Nanobody variants against an immunoglobulin-type protein of the zebra mussel

The target is an immunoglobulin subtype domain-containing protein from the zebra mussel, Dreissena polymorpha; the sequence shown may be one domain of it. Its binding site is built mostly from strands and loops, mixing hydrophobic side chains with acidic residues and histidines.

Target sequence: MPSELNFTTTLHSIVILNFTVIAYPEPQPSDYVWKKCDVEESNGHLQCFPLVDEGHFNVSIVDLTSYLTISDFIQHDIGRYVLTVQNGVGNAWNQTFLVVIKGTHYVSSIFS

Starting binder, a 122-residue nanobody: QVQLQESGGGLVQPGGSLRLSCAASGFTFSKFIMYWVRQAPGEGREWVSVISRRGGTIYYADSVKGRFTIARDNVKNTLYLLMDSLKSDDTAVYYCAAERRDPIIREVINHWGQGTQVTVSS

The two are predicted to dock like this:
Amino acid sequence: MPSELNFTTTLHSIVILNFTVIAYPEPQPSDYVWKKCDVEESNGHLQCFPLVDEGHFNVSIVDLTSYLTISDFIQHDIGRYVLTVQNGVGNAWNQTFLVVIKGTHYVSSIFS
Amino acid sequence: QVQLQESGGGLVQPGGSLRLSCAASGFTFSKFIMYWVRQAPGEGREWVSVISRRGGTIYYADSVKGRFTIARDNVKNTLYLLMDSLKSDDTAVYYCAAERRDPIIREVINHWGQGTQVTVSS
């Protein structure tokens, strides 16, 4: 498995995740896709969901760096955030961020 | 009383179509992100589709893309799922679910319907 970056935060904080891709041709802004992922109970694979809460999640791209800002981080936000980037010629990059609140261990599910 | 009531399920042949509805009451529907979630016999819950509060952002699970259409009517407080080209793998109980991040209590509020059965069988 590609290594994941671990990020520990505190309740109600602002969390900013970022990833830079240096590639040719340069990826377009629409080539950067952030999702929140959970381990699917039945098969152990990541099941990934789009970030739909537009006021809570903010995505921006400055130069070749994509930023995901998570406002007012709460226990429901604990989990894996995955950035996928493609440059249109068959290359793809994935970066996973595991974000937890200090002093907790929590397996989040969007259905609970 | 908060209620989400699904309707429109039933028995249909493969290749057929169904339209599910989810009537909401007892909460401010337009402030909630809405989901369709299904559960097949002997399986866990599977996310089907999600629609943003204003309907501007819509996503589908890969298994239903191109066949299902989610919509919401914030005047009638109703969520819809139009299902076309149904397959046996679509057999499940379908639930509507509502989610809101409450800015005052700073927590997520969830509401769930009771489900409607969809059976795709020859």

Numbering runs sequentially along each chain, without an antibody scheme. All structures and outcomes here are computed predictions, not measurements.

In the starting model, binder I33 (CDR1), V50 and Y59 (CDR2) gather around target V52, while framework W47 covers target F49, P50 and F111. From CDR3, binder R101 forms salt bridges with target D53 and D77 and hydrogen-bonds to H56. Binder R106 pairs with target D72 and hydrogen-bonds to H12. Each design is compared with its parent, the best design so far.

1. S52I, R101M and R106N are flagged as probably binding far more loosely than the parent in the prediction. Binder S52 in CDR2 only grazes target V52, but both arginines pair with target aspartates, which neutral methionine and asparagine cannot do. The variant cannot be placed reliably, so lost charge pairing is only a plausible explanation.

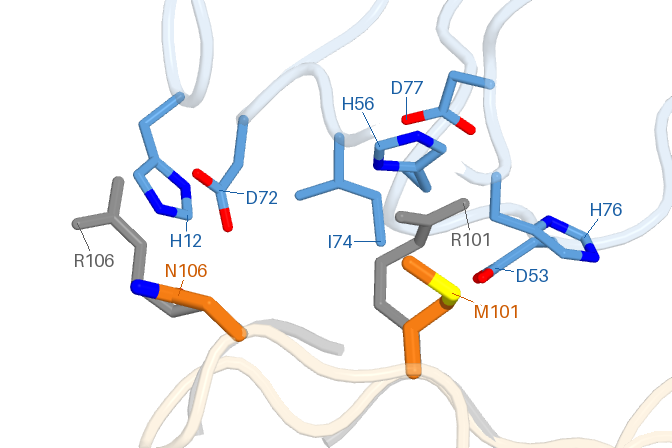
R101M and R106N are overlaid on the parent's pose near target H12, D53, D72 and D77, with old side chains gray, new ones orange and target residues blue. Here and below, any dashes link polar atoms that lie close in one sampled model; the text follows the consensus of the predictions, so the two can differ.

2. I51V, R101Y and R106K seem to hurt predicted binding. Binder I51 in CDR2 has no stable contact to lose. Tyrosine removes the charge at 101, while lysine keeps it at 106 but lacks arginine's flat, hydrogen-bonding guanidinium group. The new contacts are uncertain, and the parent stays.

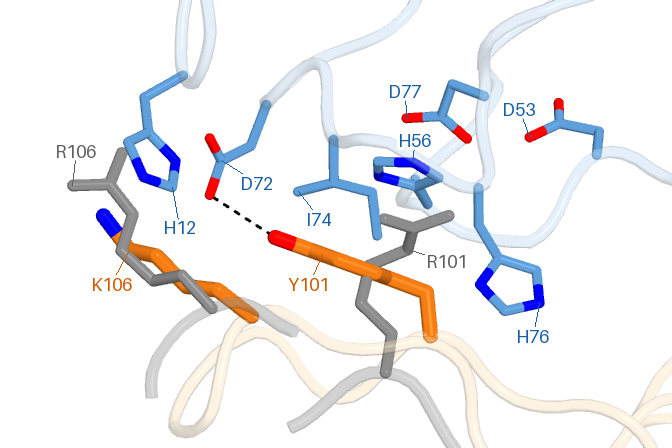
R101Y and R106K are shown with target H12, H56 and D72.

3. Following R54L, R101S and R106K, predicted affinity falls sharply. Binder R54 in CDR2 makes no lasting contact, so suspicion falls on CDR3, where serine is too short to reproduce R101's contacts and lysine may fit target H12 poorly. No dependable pose is available to check this.

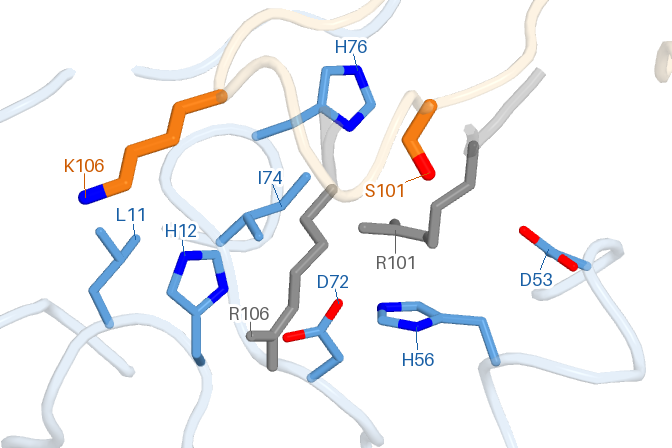
R101S and R106K are overlaid on the parent's pose beside target H12, D53, H56 and D72.

4. The design with T57N, R101N and R106S is predicted to be strongly affinity-lowering. Besides neutralizing both CDR3 positions, it alters binder T57 in CDR2, which hydrogen-bonds to target E54. Small polar groups may be poor substitutes on this acidic surface, though their placement is unresolved.

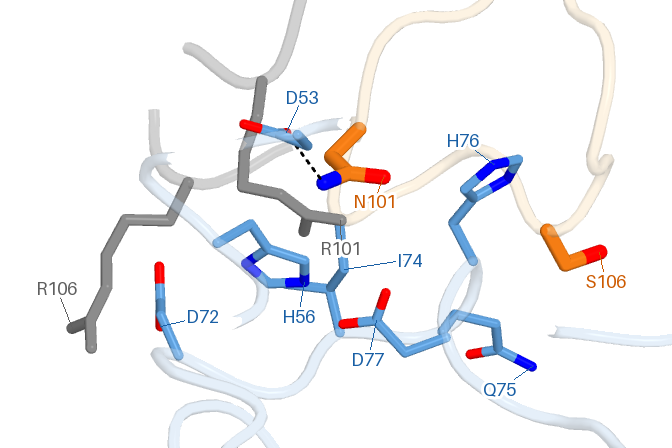
R101N and R106S appear with target D53, H56, D72 and D77.

5. Modelled with the target, the S52I, Y59I and R101N variant is seemingly a much weaker binder. It has no trustworthy pose despite retaining binder R106. Added bulk at 52, loss of the Y59 ring from target P50 and V52, and loss of R101's salt bridges could each contribute.

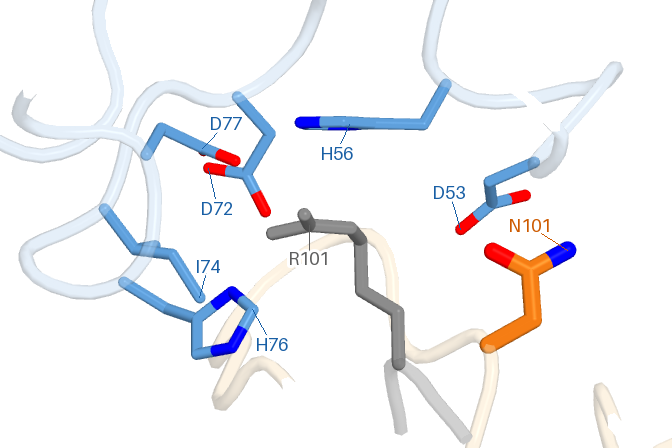
R101N is overlaid on the parent's pose among target D53, H56 and D77.

6. Y35M, Y59T and R106L are flagged for much looser predicted binding. Binder Y35 in CDR1 has no consistent contact in the parent. Threonine offers target P50 and V52 less surface than tyrosine, and leucine cannot pair with target D72. Either may matter, but the model settles on no clear arrangement.

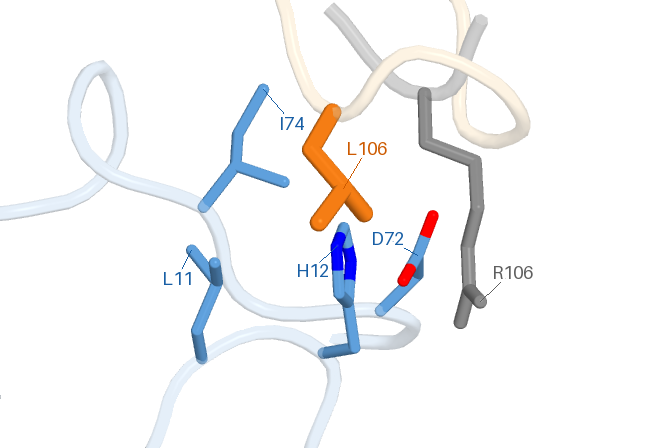
R106L is overlaid on the parent's pose near target H12, D72 and I74.

7. R54Y, R101G and R106Y appear to hurt computed binding badly. Glycine removes the side chain lying against target H56, and tyrosine at 106 brings no charge to meet target D72. The pose is again unreliable, and the starting design remains the parent.

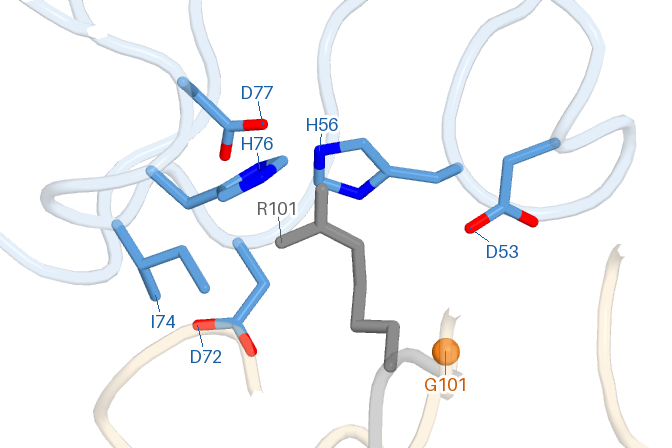
R101G is overlaid on the parent's pose beside target D53, H56 and D77.

8. Following I33V, R100Y and R101H, predicted affinity increases. Binder V33 stays against target V52 and exchanges D53 for E54, while position 100 in CDR3 makes no stable contact either way. Binder H101 gives up the salt bridges and rests against target H56 and F57, suggesting that a ring can serve here in place of a charge. Elsewhere, binder V50 gains target P50 and binder Y59 gains target V33, while binder W47 loses target F111 and binder T57 loses its hydrogen bond. All three swaps carry forward.

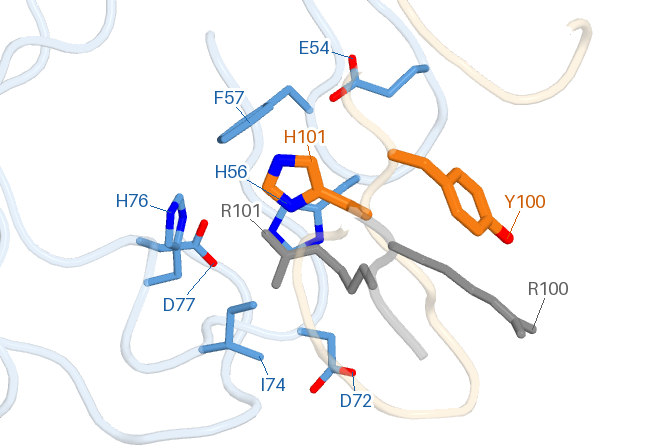
R101H and R100Y are shown with target E54, H56 and F57.

9. The design with V33I, R53K and R106K is predicted to lower affinity greatly. In the parent, binder V33 and R53 (CDR2) lie against target E54, and binder R106 joins target H12 and D72. The swaps look conservative, yet no reliable pose emerges, so arginine's shape may matter as well as its charge.

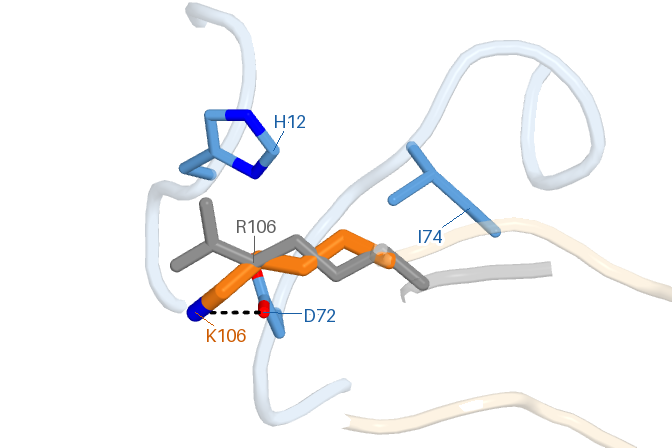
R106K appears with target H12, D72 and I74.

10. In the modelled complex, the D102S, E107D and N110K variant seems to bind about as well as the parent. Among these CDR3 positions, 102 still lacks a steady partner and 107 still brushes target I74. Binder K110 gains hydrogen bonds to target H76 and the I110 backbone, but the added contacts bring no evident net benefit. The swaps are not kept.

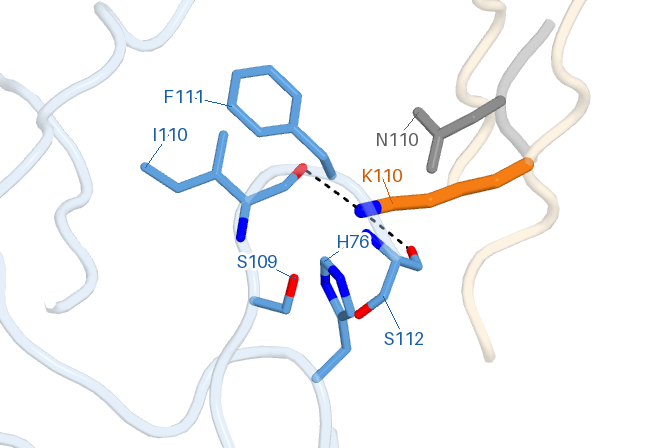
N110K is shown with target H76, I110 and F111.

11. V33N, E99Y and V108S are flagged as probably tighter than the parent in the prediction. Binder N33 keeps target V52 and E54, and S108 in CDR3 keeps target H76. Binder Y99, also in CDR3, reaches target F57 where glutamate had no partner, and binder H101 gains a hydrogen bond to target H56. Trading a negative charge for a ring may suit this acidic site, though no swap is tested alone. This becomes the parent.

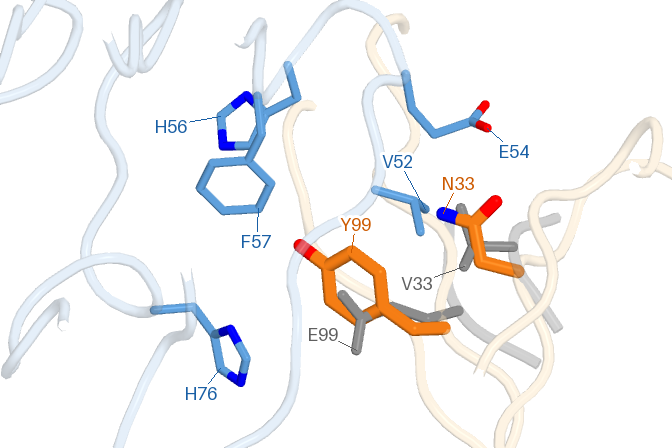
V33N and E99Y appear with target V52, E54, H56 and F57.

12. Y35F, T57E and R106K seem to hurt predicted binding severely. In this parent, binder Y35 lies on target F49 and P50 and hydrogen-bonds to the P50 backbone. Phenylalanine loses that bond, although it adds target I110 and F111. Binder K106 keeps the salt bridge to target D72 but loses H12. Binder E57 bonds to the target D53 backbone, perhaps at the cost of bringing negative charge to an acidic loop.

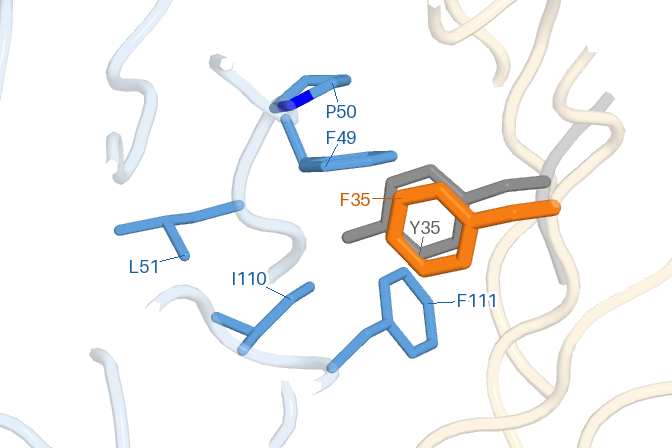
Y35F is shown with target F49, P50, I110 and F111.

13. Following S52T, R53Q and N110F, computed affinity drops steeply. Binder T52 still meets target V52, Q53 loses a faint contact with target E54, and F110 reaches target I110 and F111. Elsewhere, binder R45 loses its backbone hydrogen bond to target Q47, and binder T57 leaves target V52. These losses, with the missing charge at 53, may outweigh the new hydrophobic contact.

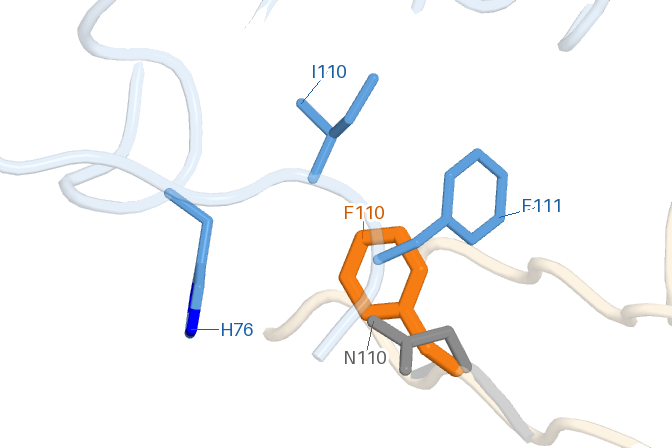
N110F appears with target H76, I110 and F111.

14. The design with R53K, T57P and S108E is predicted to be strongly affinity-lowering. Binder K53 gains a salt bridge to target D53, P57 touches target V52 and E54, and E108 hydrogen-bonds to target H76. These contacts do not explain the result; proline may strain CDR2, or the extra negative charge may be unwelcome.

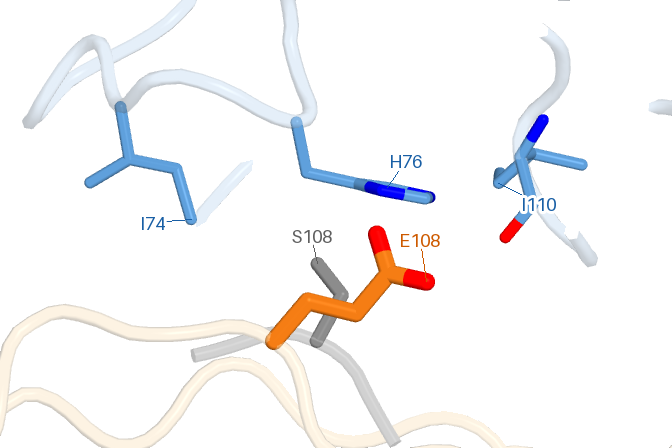
S108E is shown with target I74, H76 and I110.

15. Modelled with the target, the N33L, S52V and R53N variant looks a far weaker binder. It adopts a different pose: binder positions 33 and 52 leave target V52 for Y67, with L33 also meeting target I16, and N53 has no steady partner. The more hydrophobic loops may fit the original site poorly.

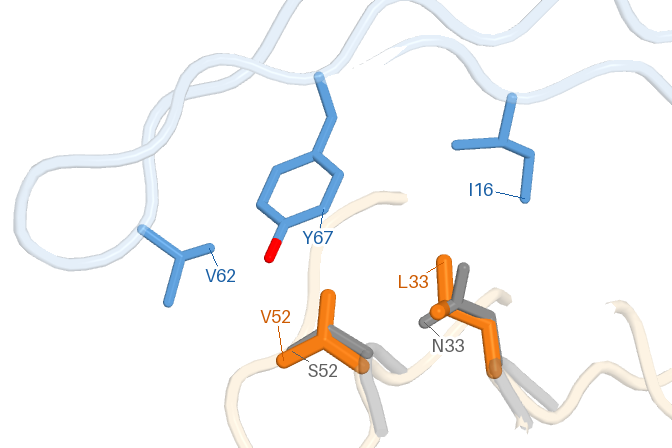
N33L and S52V appear near target I16, V62 and Y67, with the old binder overlaid on the new pose.

16. S52Y, Y99V and H101Y are flagged for far looser predicted binding. Tyrosine may be too bulky where binder S52 meets target V52, and valine removes the ring that reaches target F57. Binder H101's contacts with target H56 and I74 are also at stake, but without a dependable pose the blame cannot be divided.

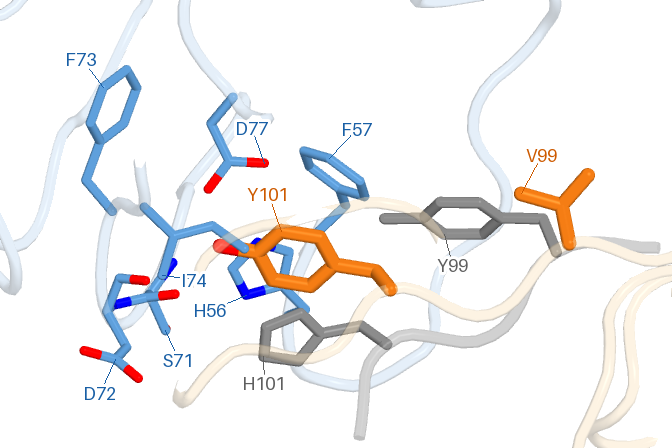
Y99V and H101Y are overlaid on the parent's pose near target H56, F57, D72 and I74.

17. Y35F, R53T and Y59H appear to hurt modelled binding. Binder F35 again gains target I110 and F111 but loses the P50 backbone bond, and T53 no longer brushes target E54. Binder H59 keeps target V33 and exchanges V52 for P50. The missing hydroxyl at 35 is a plausible cost shared with design 12.

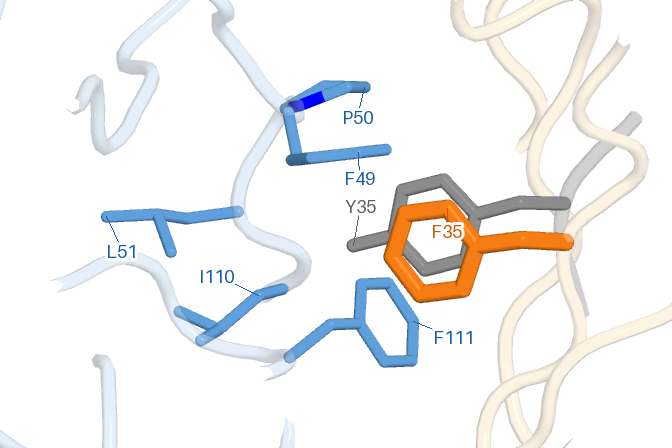
Y35F appears beside target F49, P50, I110 and F111.

18. Following R53L, R106E and S108G, expected affinity decreases greatly. Binder E106 puts a negative charge beside target D72, probably turning attraction into repulsion. Binder L53 has no stable contact, G108 only skims target H76, and Y99 loses target F57. Design 11 remains the parent.

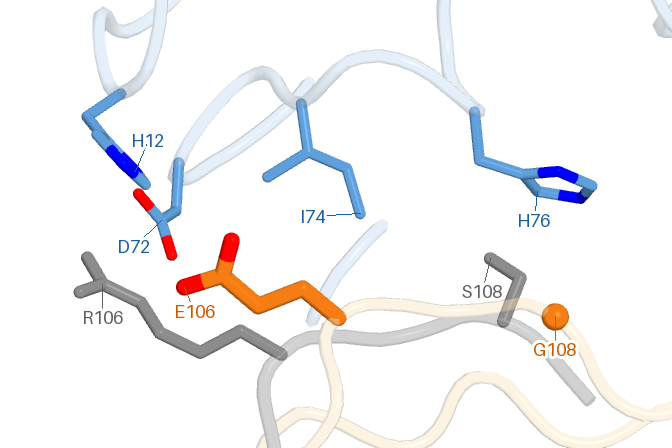
R106E and S108G are shown with target H12, D72, I74 and H76.

19. The design with N33T, H101Y and N110Q is predicted to be affinity-enhancing. Binder T33 gains a hydrogen bond to target E54, as does the binder R53 backbone. Binder Y101 stays against target H56 and I74 but now bonds to D72 instead of H56, and binder Q110 bonds to target H76. These polar matches may outweigh binder S52 and S108 losing target V52 and H76, respectively. Tyrosine at 101 also occurs in designs 2 and 16, so the accompanying swaps evidently matter. All three swaps are kept.

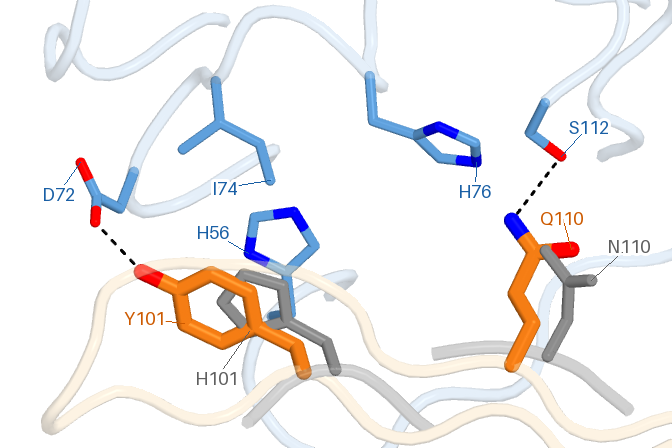
H101Y and N110Q appear with target H56, D72, I74 and H76.

Design 19 is the best overall and is predicted to bind far better than the start, from which it differs by I33T, E99Y, R100Y, R101Y, V108S and N110Q.

Final sequence: QVQLQESGGGLVQPGGSLRLSCAASGFTFSKFTMYWVRQAPGEGREWVSVISRRGGTIYYADSVKGRFTIARDNVKNTLYLLMDSLKSDDTAVYYCAAYYYDPIIRESIQHWGQGTQVTVSS

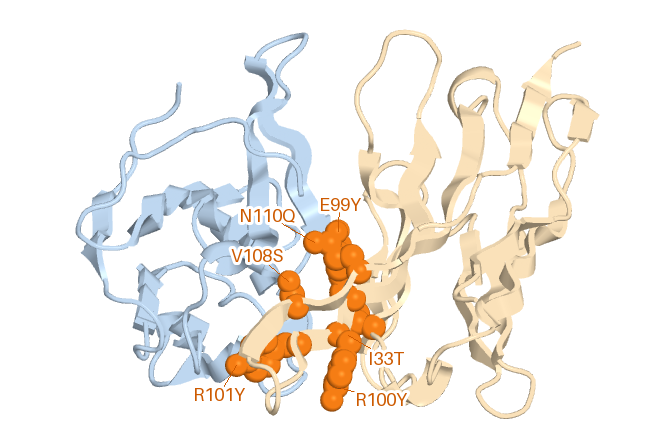
The whole final complex shows the target in pale blue, the binder in pale orange and side chains that differ from the start as orange spheres.

The predictions favor a binder that covers target F49, P50 and V52 with aromatic and compact side chains, here binder T33, Y35, V37, W47, V50, T57 and Y59. Around that patch they favor hydrogen-bond partners: binder Y35 for the target P50 backbone, T33 for target E54, framework D62 for target Q86 and Q110 for target H76. At binder 101, the favored designs place a ring against target H56, with tyrosine also reaching D72. They keep arginine at binder 53 and 106, opposite target E54 and D72.

The predictions disfavor negative charge at binder 106, and every design replacing either arginine fares worse, even with lysine. So does every design that enlarges binder S52 or replaces Y35, T57 or Y59. Because the swaps always come in groups, these preferences are inferred from combinations and not established residue by residue.